# Mutating a nanobody against a DUF1830 domain-containing protein from Nodosilinea

Target sequence: MAYILSLLATESPTKSTPPLLCYHINDTCTTQIVRVMRASVCHFERIIFAGERILFEAFPDSYLEISSSLLGETLTSQIACRLLQVSEWAEA

Starting nanobody: QVQLQESGGGLVQAGGSLRLSCAASGNTSRINFRGWYRQAPGKEREFVAGIIRAGFLFYADSVKGRFTISRDNAKNTVYLQMNSLKPEDTAVYYCAVYAPLYDDPYESARYWGQGTQVTVSS

Predicted starting complex, target first:
């Protein structure tokens, strides 16, 4: 399953940098909840099952918050969306 | 400096099919995403389908199972096969690509086509 979040319609007309095109795969065996965050505001949230991929647009100063449960504990990590931009290279 | 040309739109009865094409020209060697968006009157432009350079395909939930994206890299062309069309698919369909900026690999430019009208009659 794949999905894209578009921020085009809400983007400011101030000639800001266009949104980043980003990619995330849940390569774990656990279900993840992912959130595209900017300044602590959630713009997008999705449940991502093991092996699923998402394609999304993000403002350059956004980060992806990834939450999962492991052994009864919730684990949360954050990754800057600039580091998630789609690659020019084919995947291995 | 990428130019995009859509074709294949038109009027079709509900349940019918159309195939959209988008040919890219200019500096196309660094395109890392090709896809389709659509905009219905009075609504915001929304993602429909896309393919990244690695070959993974992405679809909006509303079109999954009905639309198929494909590409022909030799022709710099991306296609959208639209089957089982519904009146709610009526929109202007836009081709879009992303490519990194030549002198800043951490920045991307997004390019749009002119749009092609798809109208699905009930």
């Amino acid at each position: 399953m794949a999905y894209i979040l578009s921020l085009l319609a809400t983007e400011s007309p101030t000639k800001s940098t266009p949104p980043l095109l980003c990619y995330h795969i849940n390569d774990t065996c656990t279900t993840q909840i992912v959130r595209v965050m900017r300044a602590s505001v959630c713009h997008f949230e999705r449940i991502i099952f093991a092996g699923e991929r998402i394609l999304f647009e993000a403002f350059p100063d956004s980060y992806l918050e990834i939450s999962s449960s492991l052994l009864g504990e919730t684990l949360t990590s954050q990754i800057a969306c600039r580091l998630l931009q789609v690659s020019e290279w084919a995947e291995a | 400096q990428v130019q995009l040309q859509e074709s294949g739109g038109g009027l079709v009865q509900a349940g019918g099919s159309l195939r959209l094409s988008c040919a890219a020209s200019g500096n196309t060697s660094r395109i890392n995403f090709r896809g389709w968006y659509r905009q219905a009157p009075g609504k915001e432009r929304e993602f429909v389908a896309g393919i990244i350079r690695a070959g993974f395909l992405f679809y909006a939930d509303s079109v999954k199972g009905r639309f198929t994206i494909s590409r022909d890299n030799a022709k710099n062309t991306v296609y959208l096969q639209m089957n089982s069309l519904k009146p709610e698919d009526t929109a202007v369909y836009y081709c879009a690509v992303y490519a990194p900026l030549y002198d800043d690999p951490y920045e991307s430019a997004r390019y749009w086509g002119q749009g092609t009208q798809v109208t699905v009659s009930s």

The site centred on target strands carrying hydrophobic L21, Y23 and L55 alongside charged R53 and E57, bordered by loops around P19 and Q85 to E88. The starting binder covered these strands with F33 in CDR1, I52 and F58 in CDR2, and Y98 in CDR3. Numbering is sequential along each chain, and all mutations were in the binder. Structures and binding outcomes alike were computed rather than measured.

## F to Y at position 56

With Y56, the binder likely ranked alongside the starting design, which remained the baseline. Both rings at this CDR2 position packed against target R53. Tyrosine also reached target Y23, without evident benefit.

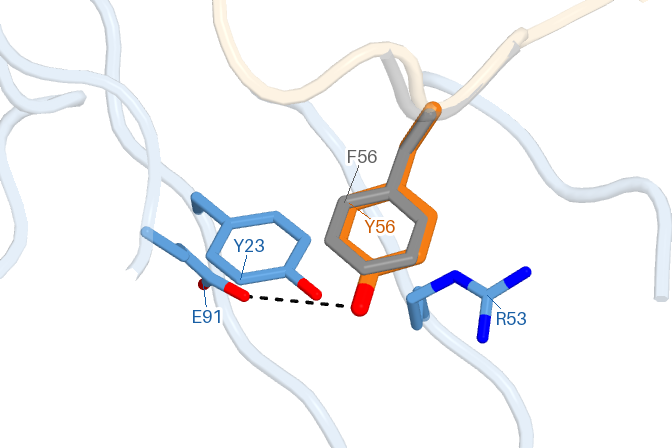
F to Y at position 56 beside target Y23 and R53, with the old side chain gray, the new orange and the target blue. Dashes in these pictures mark polar contacts in a single prediction; only those that persist from model to model count as bonds in the text.

## R to I at position 110

Our model suggested that I110 hindered recognition of the target, and it was dropped. In CDR3, arginine had rested on target P19 and formed a salt bridge with E57. The mutant could not be placed reliably, but short, apolar isoleucine cannot supply that charge pairing.

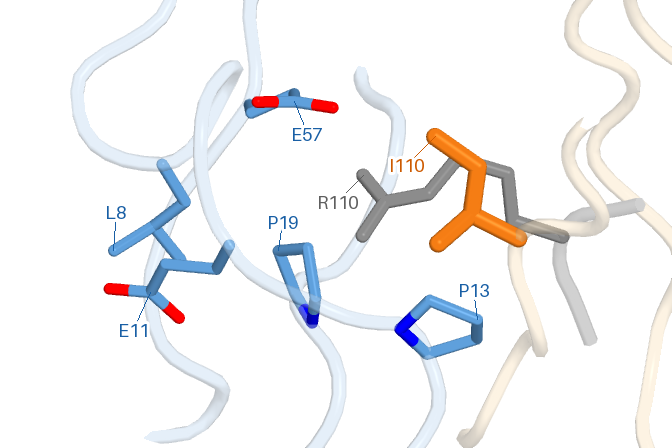
R to I at position 110, with target P19 and E57.

## Y to F at position 59

In our computational screen, F59 was predicted to leave binding unchanged, so the baseline stood. The CDR2 tyrosine had grazed target Y3. In a shifted pose, phenylalanine met target I4 and made a backbone hydrogen bond with L5. Losses elsewhere, including the bond from binder Y106 to target Q85, may have offset this.

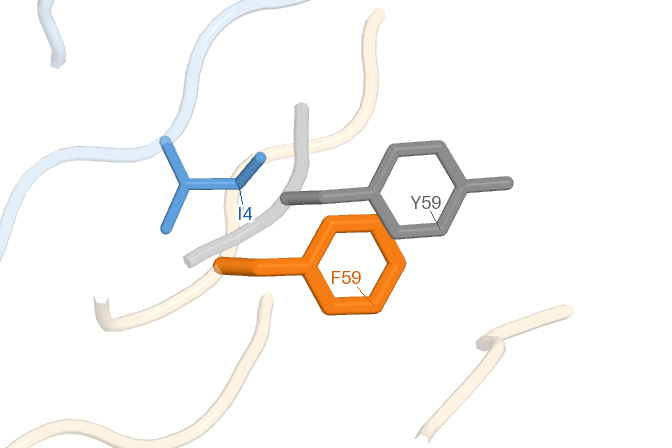
Y to F at position 59, with target I4.

## F to D at position 56, S to Y at 108, R to W at 110

Together, D56, Y108 and W110 likely meant better binding, and this design became the baseline. Binder D56 kept its packing on target R53 while adding a salt bridge to it and a hydrogen bond to Y23. In CDR3, Y108 lay against target Q85 and S87, where serine had made little contact. Binder W110 gave up the salt bridge but packed against target P19, L21 and E57 and hydrogen-bonded to the P19 backbone.

Unlike isoleucine, tryptophan offers a broad face and a hydrogen-bond donor, which may suit this edge of the site. No single mutation could be credited, however.

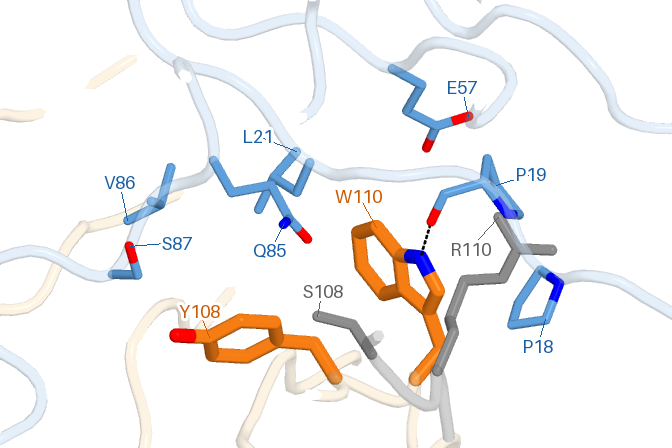
R to W at position 110 and S to Y at 108, with target P19, L21, E57, Q85 and S87.

## Y to I at position 59

With I59, the binder likely ranked level with the new baseline, which was retained. Tyrosine had only brushed target A2 and Y3, and isoleucine made no lasting contact, suggesting a peripheral position.

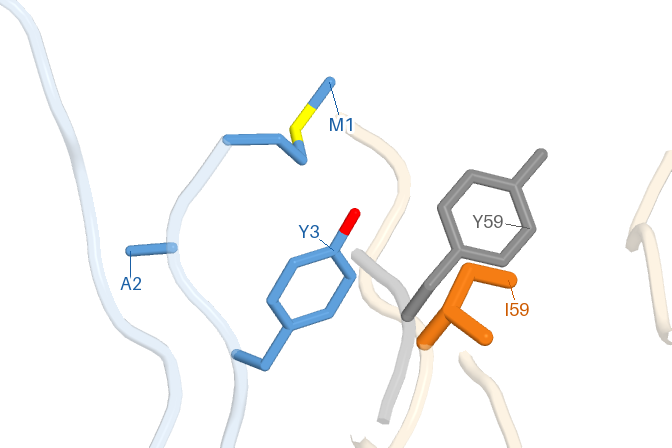
Y to I at position 59, with target A2 and Y3.

## R to N at position 53, D to F at 56, Y to L at 59

Our model suggested that these CDR2 mutations did not affect recognition, and they were not kept. Binder position 53 exchanged packing on target W89 for a hydrogen bond to the E88 backbone. Binder F56 still touched target R53 but lost aspartate's polar bonds, while position 59 stayed marginal. Gains and losses may have balanced.

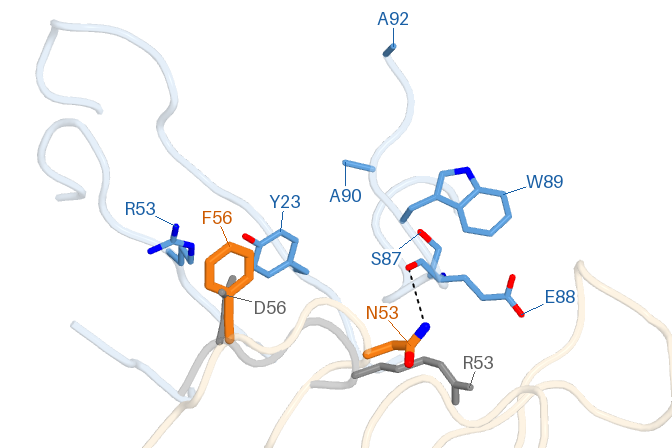
D to F at position 56 and R to N at 53, with target Y23, R53, E88 and W89.

## F to W at position 33, D to E at 56, F to G at 58

This combination was predicted to weaken binding greatly and was discarded. No dependable pose emerged. In the baseline, binder F33 covered target L21 and L55, while binder F58 spanned target A2, Y23 and R53 to L55. Glycine would leave that broad surface uncovered, although the larger residues at 33 and 56 could also have contributed.

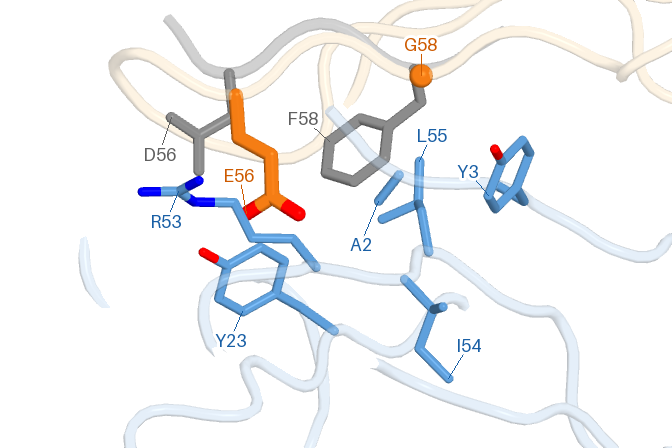
F to G at position 58 and D to E at 56, laid onto the baseline pose beside target Y23, R53 and L55.

## A to I at position 54, F to G at 58, Y to F at 98

The verdict on I54, G58 and F98 was likely much worse binding, with no reliable pose, so the baseline stood. Binder A54 had no stable contact to lose. The more plausible costs were the F58 ring and the hydroxyl of binder Y98, a residue that had hydrogen-bonded to target Q85 and the L21 backbone.

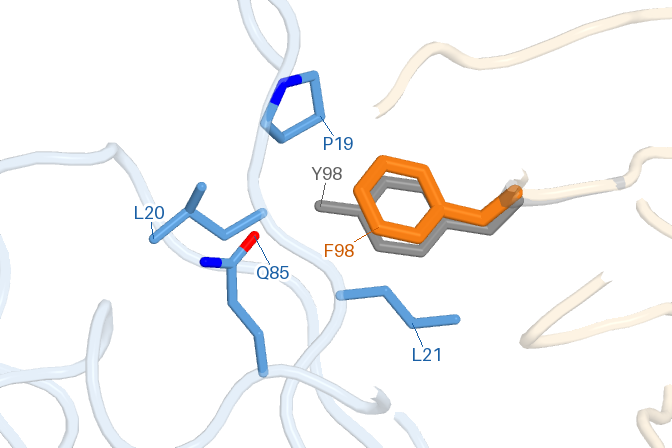
Y to F at position 98, overlaid on the baseline pose with target L20, L21 and Q85.

## N to I at position 32, D to E at 56, Y to F at 98

With I32, E56 and F98, the binder likely ranked far below the baseline and was set aside. Its placement was uncertain. In CDR1, N32 had hydrogen-bonded to the backbone of target V86. Removing polar groups at 32 and 98 while lengthening the acid at 56 may have disrupted bonds that need precise geometry.

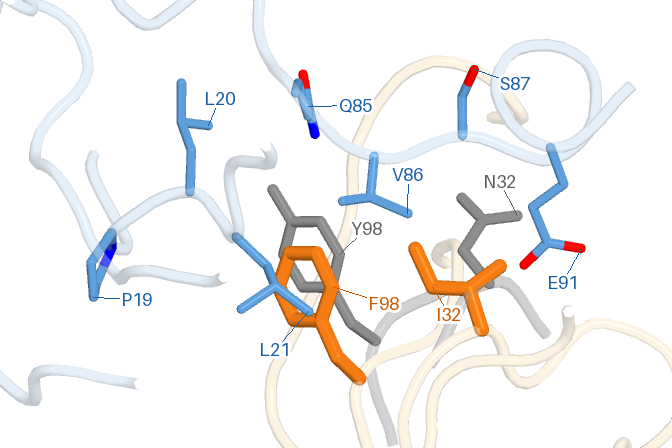
Y to F at position 98 and N to I at 32, with target L21, Q85 and V86.

## F to I at position 33, L to R at 57, Y to L at 59

Our model suggested that these mutations severely hindered recognition, leaving no credible pose, and none was kept. Binder L57 in CDR2 had made no persistent contact, and L59 had appeared in a neutral design. Suspicion therefore fell on losing the F33 ring over target L21 and L55.

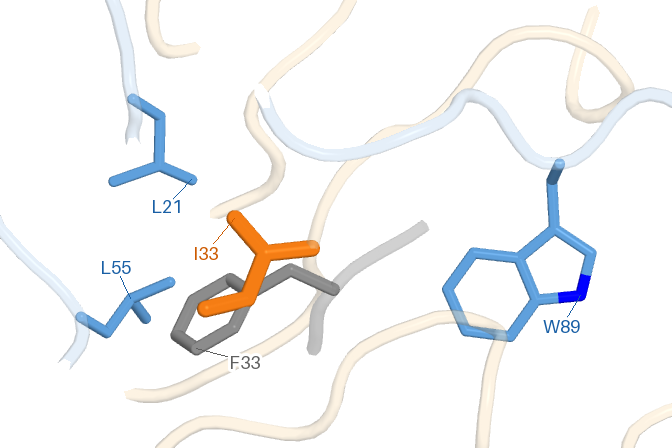
F to I at position 33, with target L21, L55 and W89.

## I to F at position 52, F to Y at 58, Y to L at 98

In our screen, F52, Y58 and L98 together were predicted to weaken binding sharply and were rejected. Binder I52 had fitted against target Y23, L55 and V86, sharing part of that surface with binder F58. Extra bulk may have crowded this patch, and leucine at 98 lacks tyrosine's ring and hydroxyl. The pose was too uncertain to distinguish these explanations.

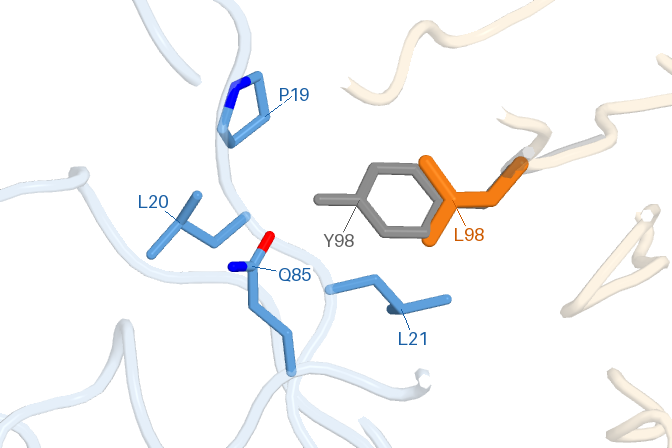
Y to L at position 98, superposed on the baseline pose with target L20, L21 and Q85.

## F to L at position 33, R to K at 53, D to A at 56

In short, L33, K53 and A56 likely gave far worse binding, and the baseline was retained. The complex could not be modelled with confidence. Since positions 53 and 56 had tolerated other changes together, poorer coverage of target L21 and L55 by leucine was a plausible cause, though alanine also ruled out the salt bridge to target R53.

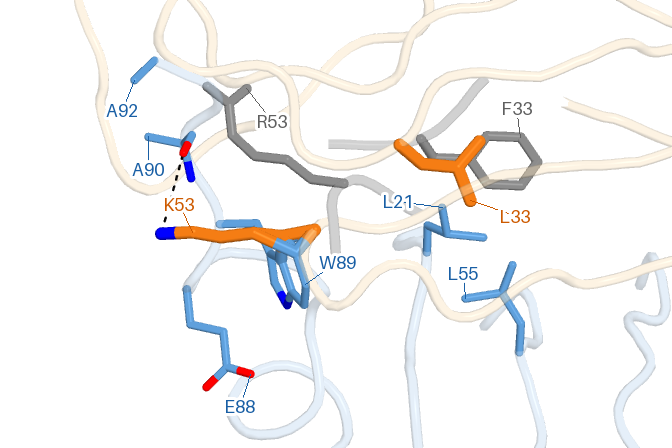
F to L at position 33 and R to K at 53, with target L21, L55 and W89.

## P to S at position 100

With S100, the binder likely ranked far above the baseline and replaced it. Neither residue at this CDR3 position touched the target consistently, so direct contacts did not explain the gain. The pose shifted: binder R53 reached target E88, binder Y98 met target V86, and the backbone of binder P105 bonded to target Q85, while binder I52 and Y108 lost some packing. Removing proline's backbone constraint may have let the loop settle more favourably.

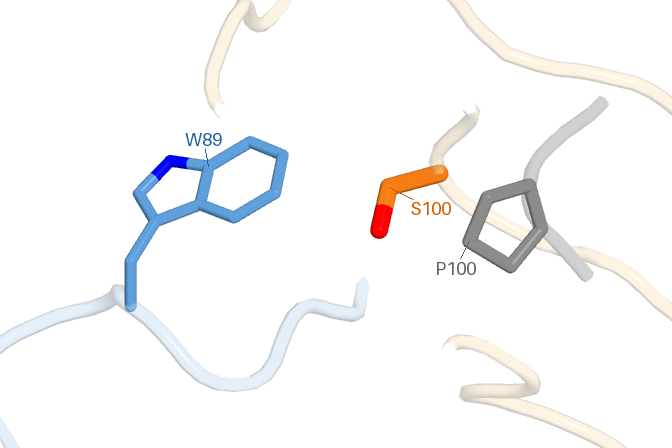
P to S at position 100, with target W89.

## R to L at position 30, F to W at 33, I to T at 52

Our model suggested that L30, W33 and T52 strongly hindered recognition, and they were dropped. Tryptophan still covered target L21 and L55, but position 30 in CDR1 lost its salt bridge to target E88. In the altered pose, target Y23 lost its packing with binder positions 52 and 58 and its hydrogen bond to D56. Smaller, polar threonine may have loosened this cluster, or tryptophan may have displaced it.

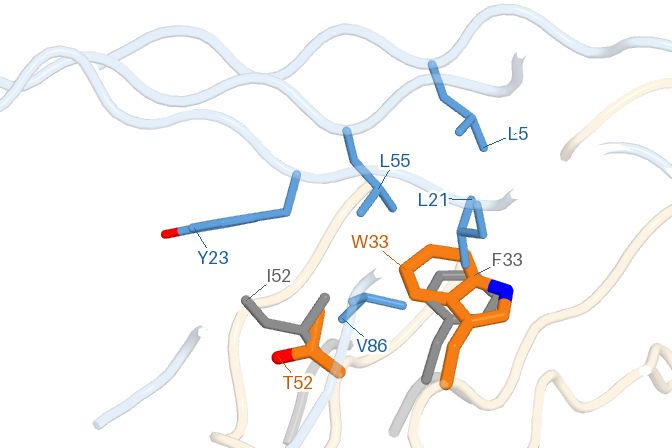
F to W at position 33 and I to T at 52, with target L21, Y23 and L55.

## A to R at position 54, Y to P at 102, E to G at 107

This set was predicted to strengthen binding and was carried forward as the baseline. The contacts offered no clear reason. Binder R54 sat near the like-charged target R53, and CDR3 positions 102 and 107 had no stable contact before or after. The backbone bond to target Q85 passed from binder P105 to Y106, and binder R30 lost its salt bridge. Proline and glycine may have reshaped CDR3.

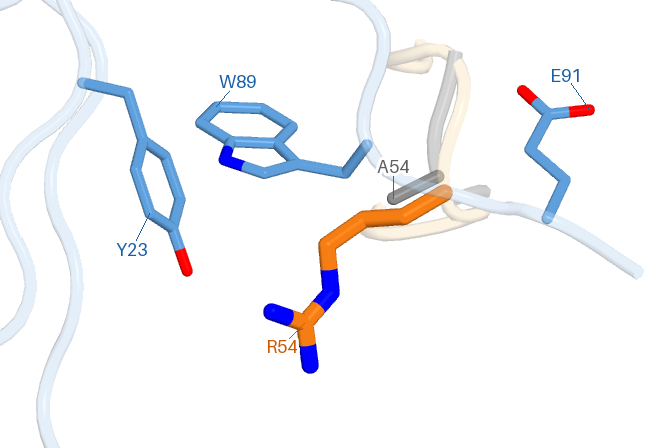
A to R at position 54, with target Y23, W89 and E91.

## F to I at position 33

The result for I33 alone was likely far worse binding, with no trustworthy pose, and it was rejected. This isolated a mutation previously tested only in combination. Branched isoleucine apparently could not replace a flat ring against target L21 and L55, despite being hydrophobic.

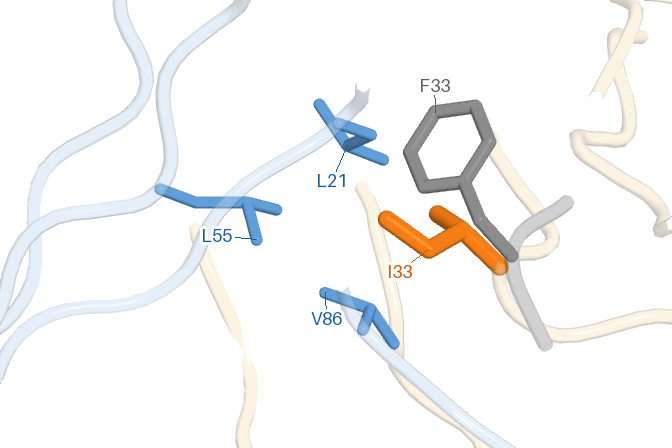
F to I at position 33, with target L21, L55 and V86.

## The final design and the target's preferences

The best design carried R54, D56, S100, P102, G107, Y108 and W110. It was predicted to bind far better than the starting nanobody, with a confidently modelled interface.

Final sequence: QVQLQESGGGLVQAGGSLRLSCAASGNTSRINFRGWYRQAPGKEREFVAGIIRRGDLFYADSVKGRFTISRDNAKNTVYLQMNSLKPEDTAVYYCAVYASLPDDPYGYAWYWGQGTQVTVSS

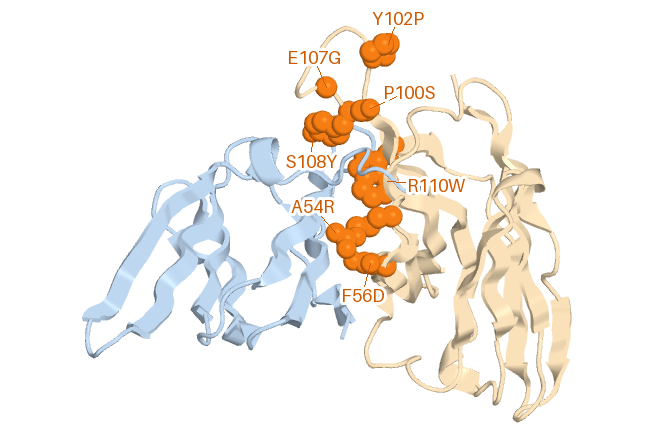
The final complex, with the target pale blue, the binder pale orange and the mutated side chains as orange spheres.

The predictions favoured a largely aromatic binder core: F33 over target L21 and L55, I52 and F58 against target Y23, and Y98 hydrogen-bonded to target L21 and Q85. Around it, they favoured designs with a small polar N32 by target V86, a short acid at 56 facing target R53, and hydrogen-bonding aromatics at 108 and 110 along target P18 and P19. Serine in place of proline at 100 gave the only gain traceable to a single mutation. Position 59 was permissive, and the binder's R30 salt bridge appeared dispensable.

The predictions argued most directly against isoleucine at 33 or 110. Every design that altered binder N32, F33, I52, F58 or Y98 also fared far worse, so these residues are best preserved, although only F33 was tested alone.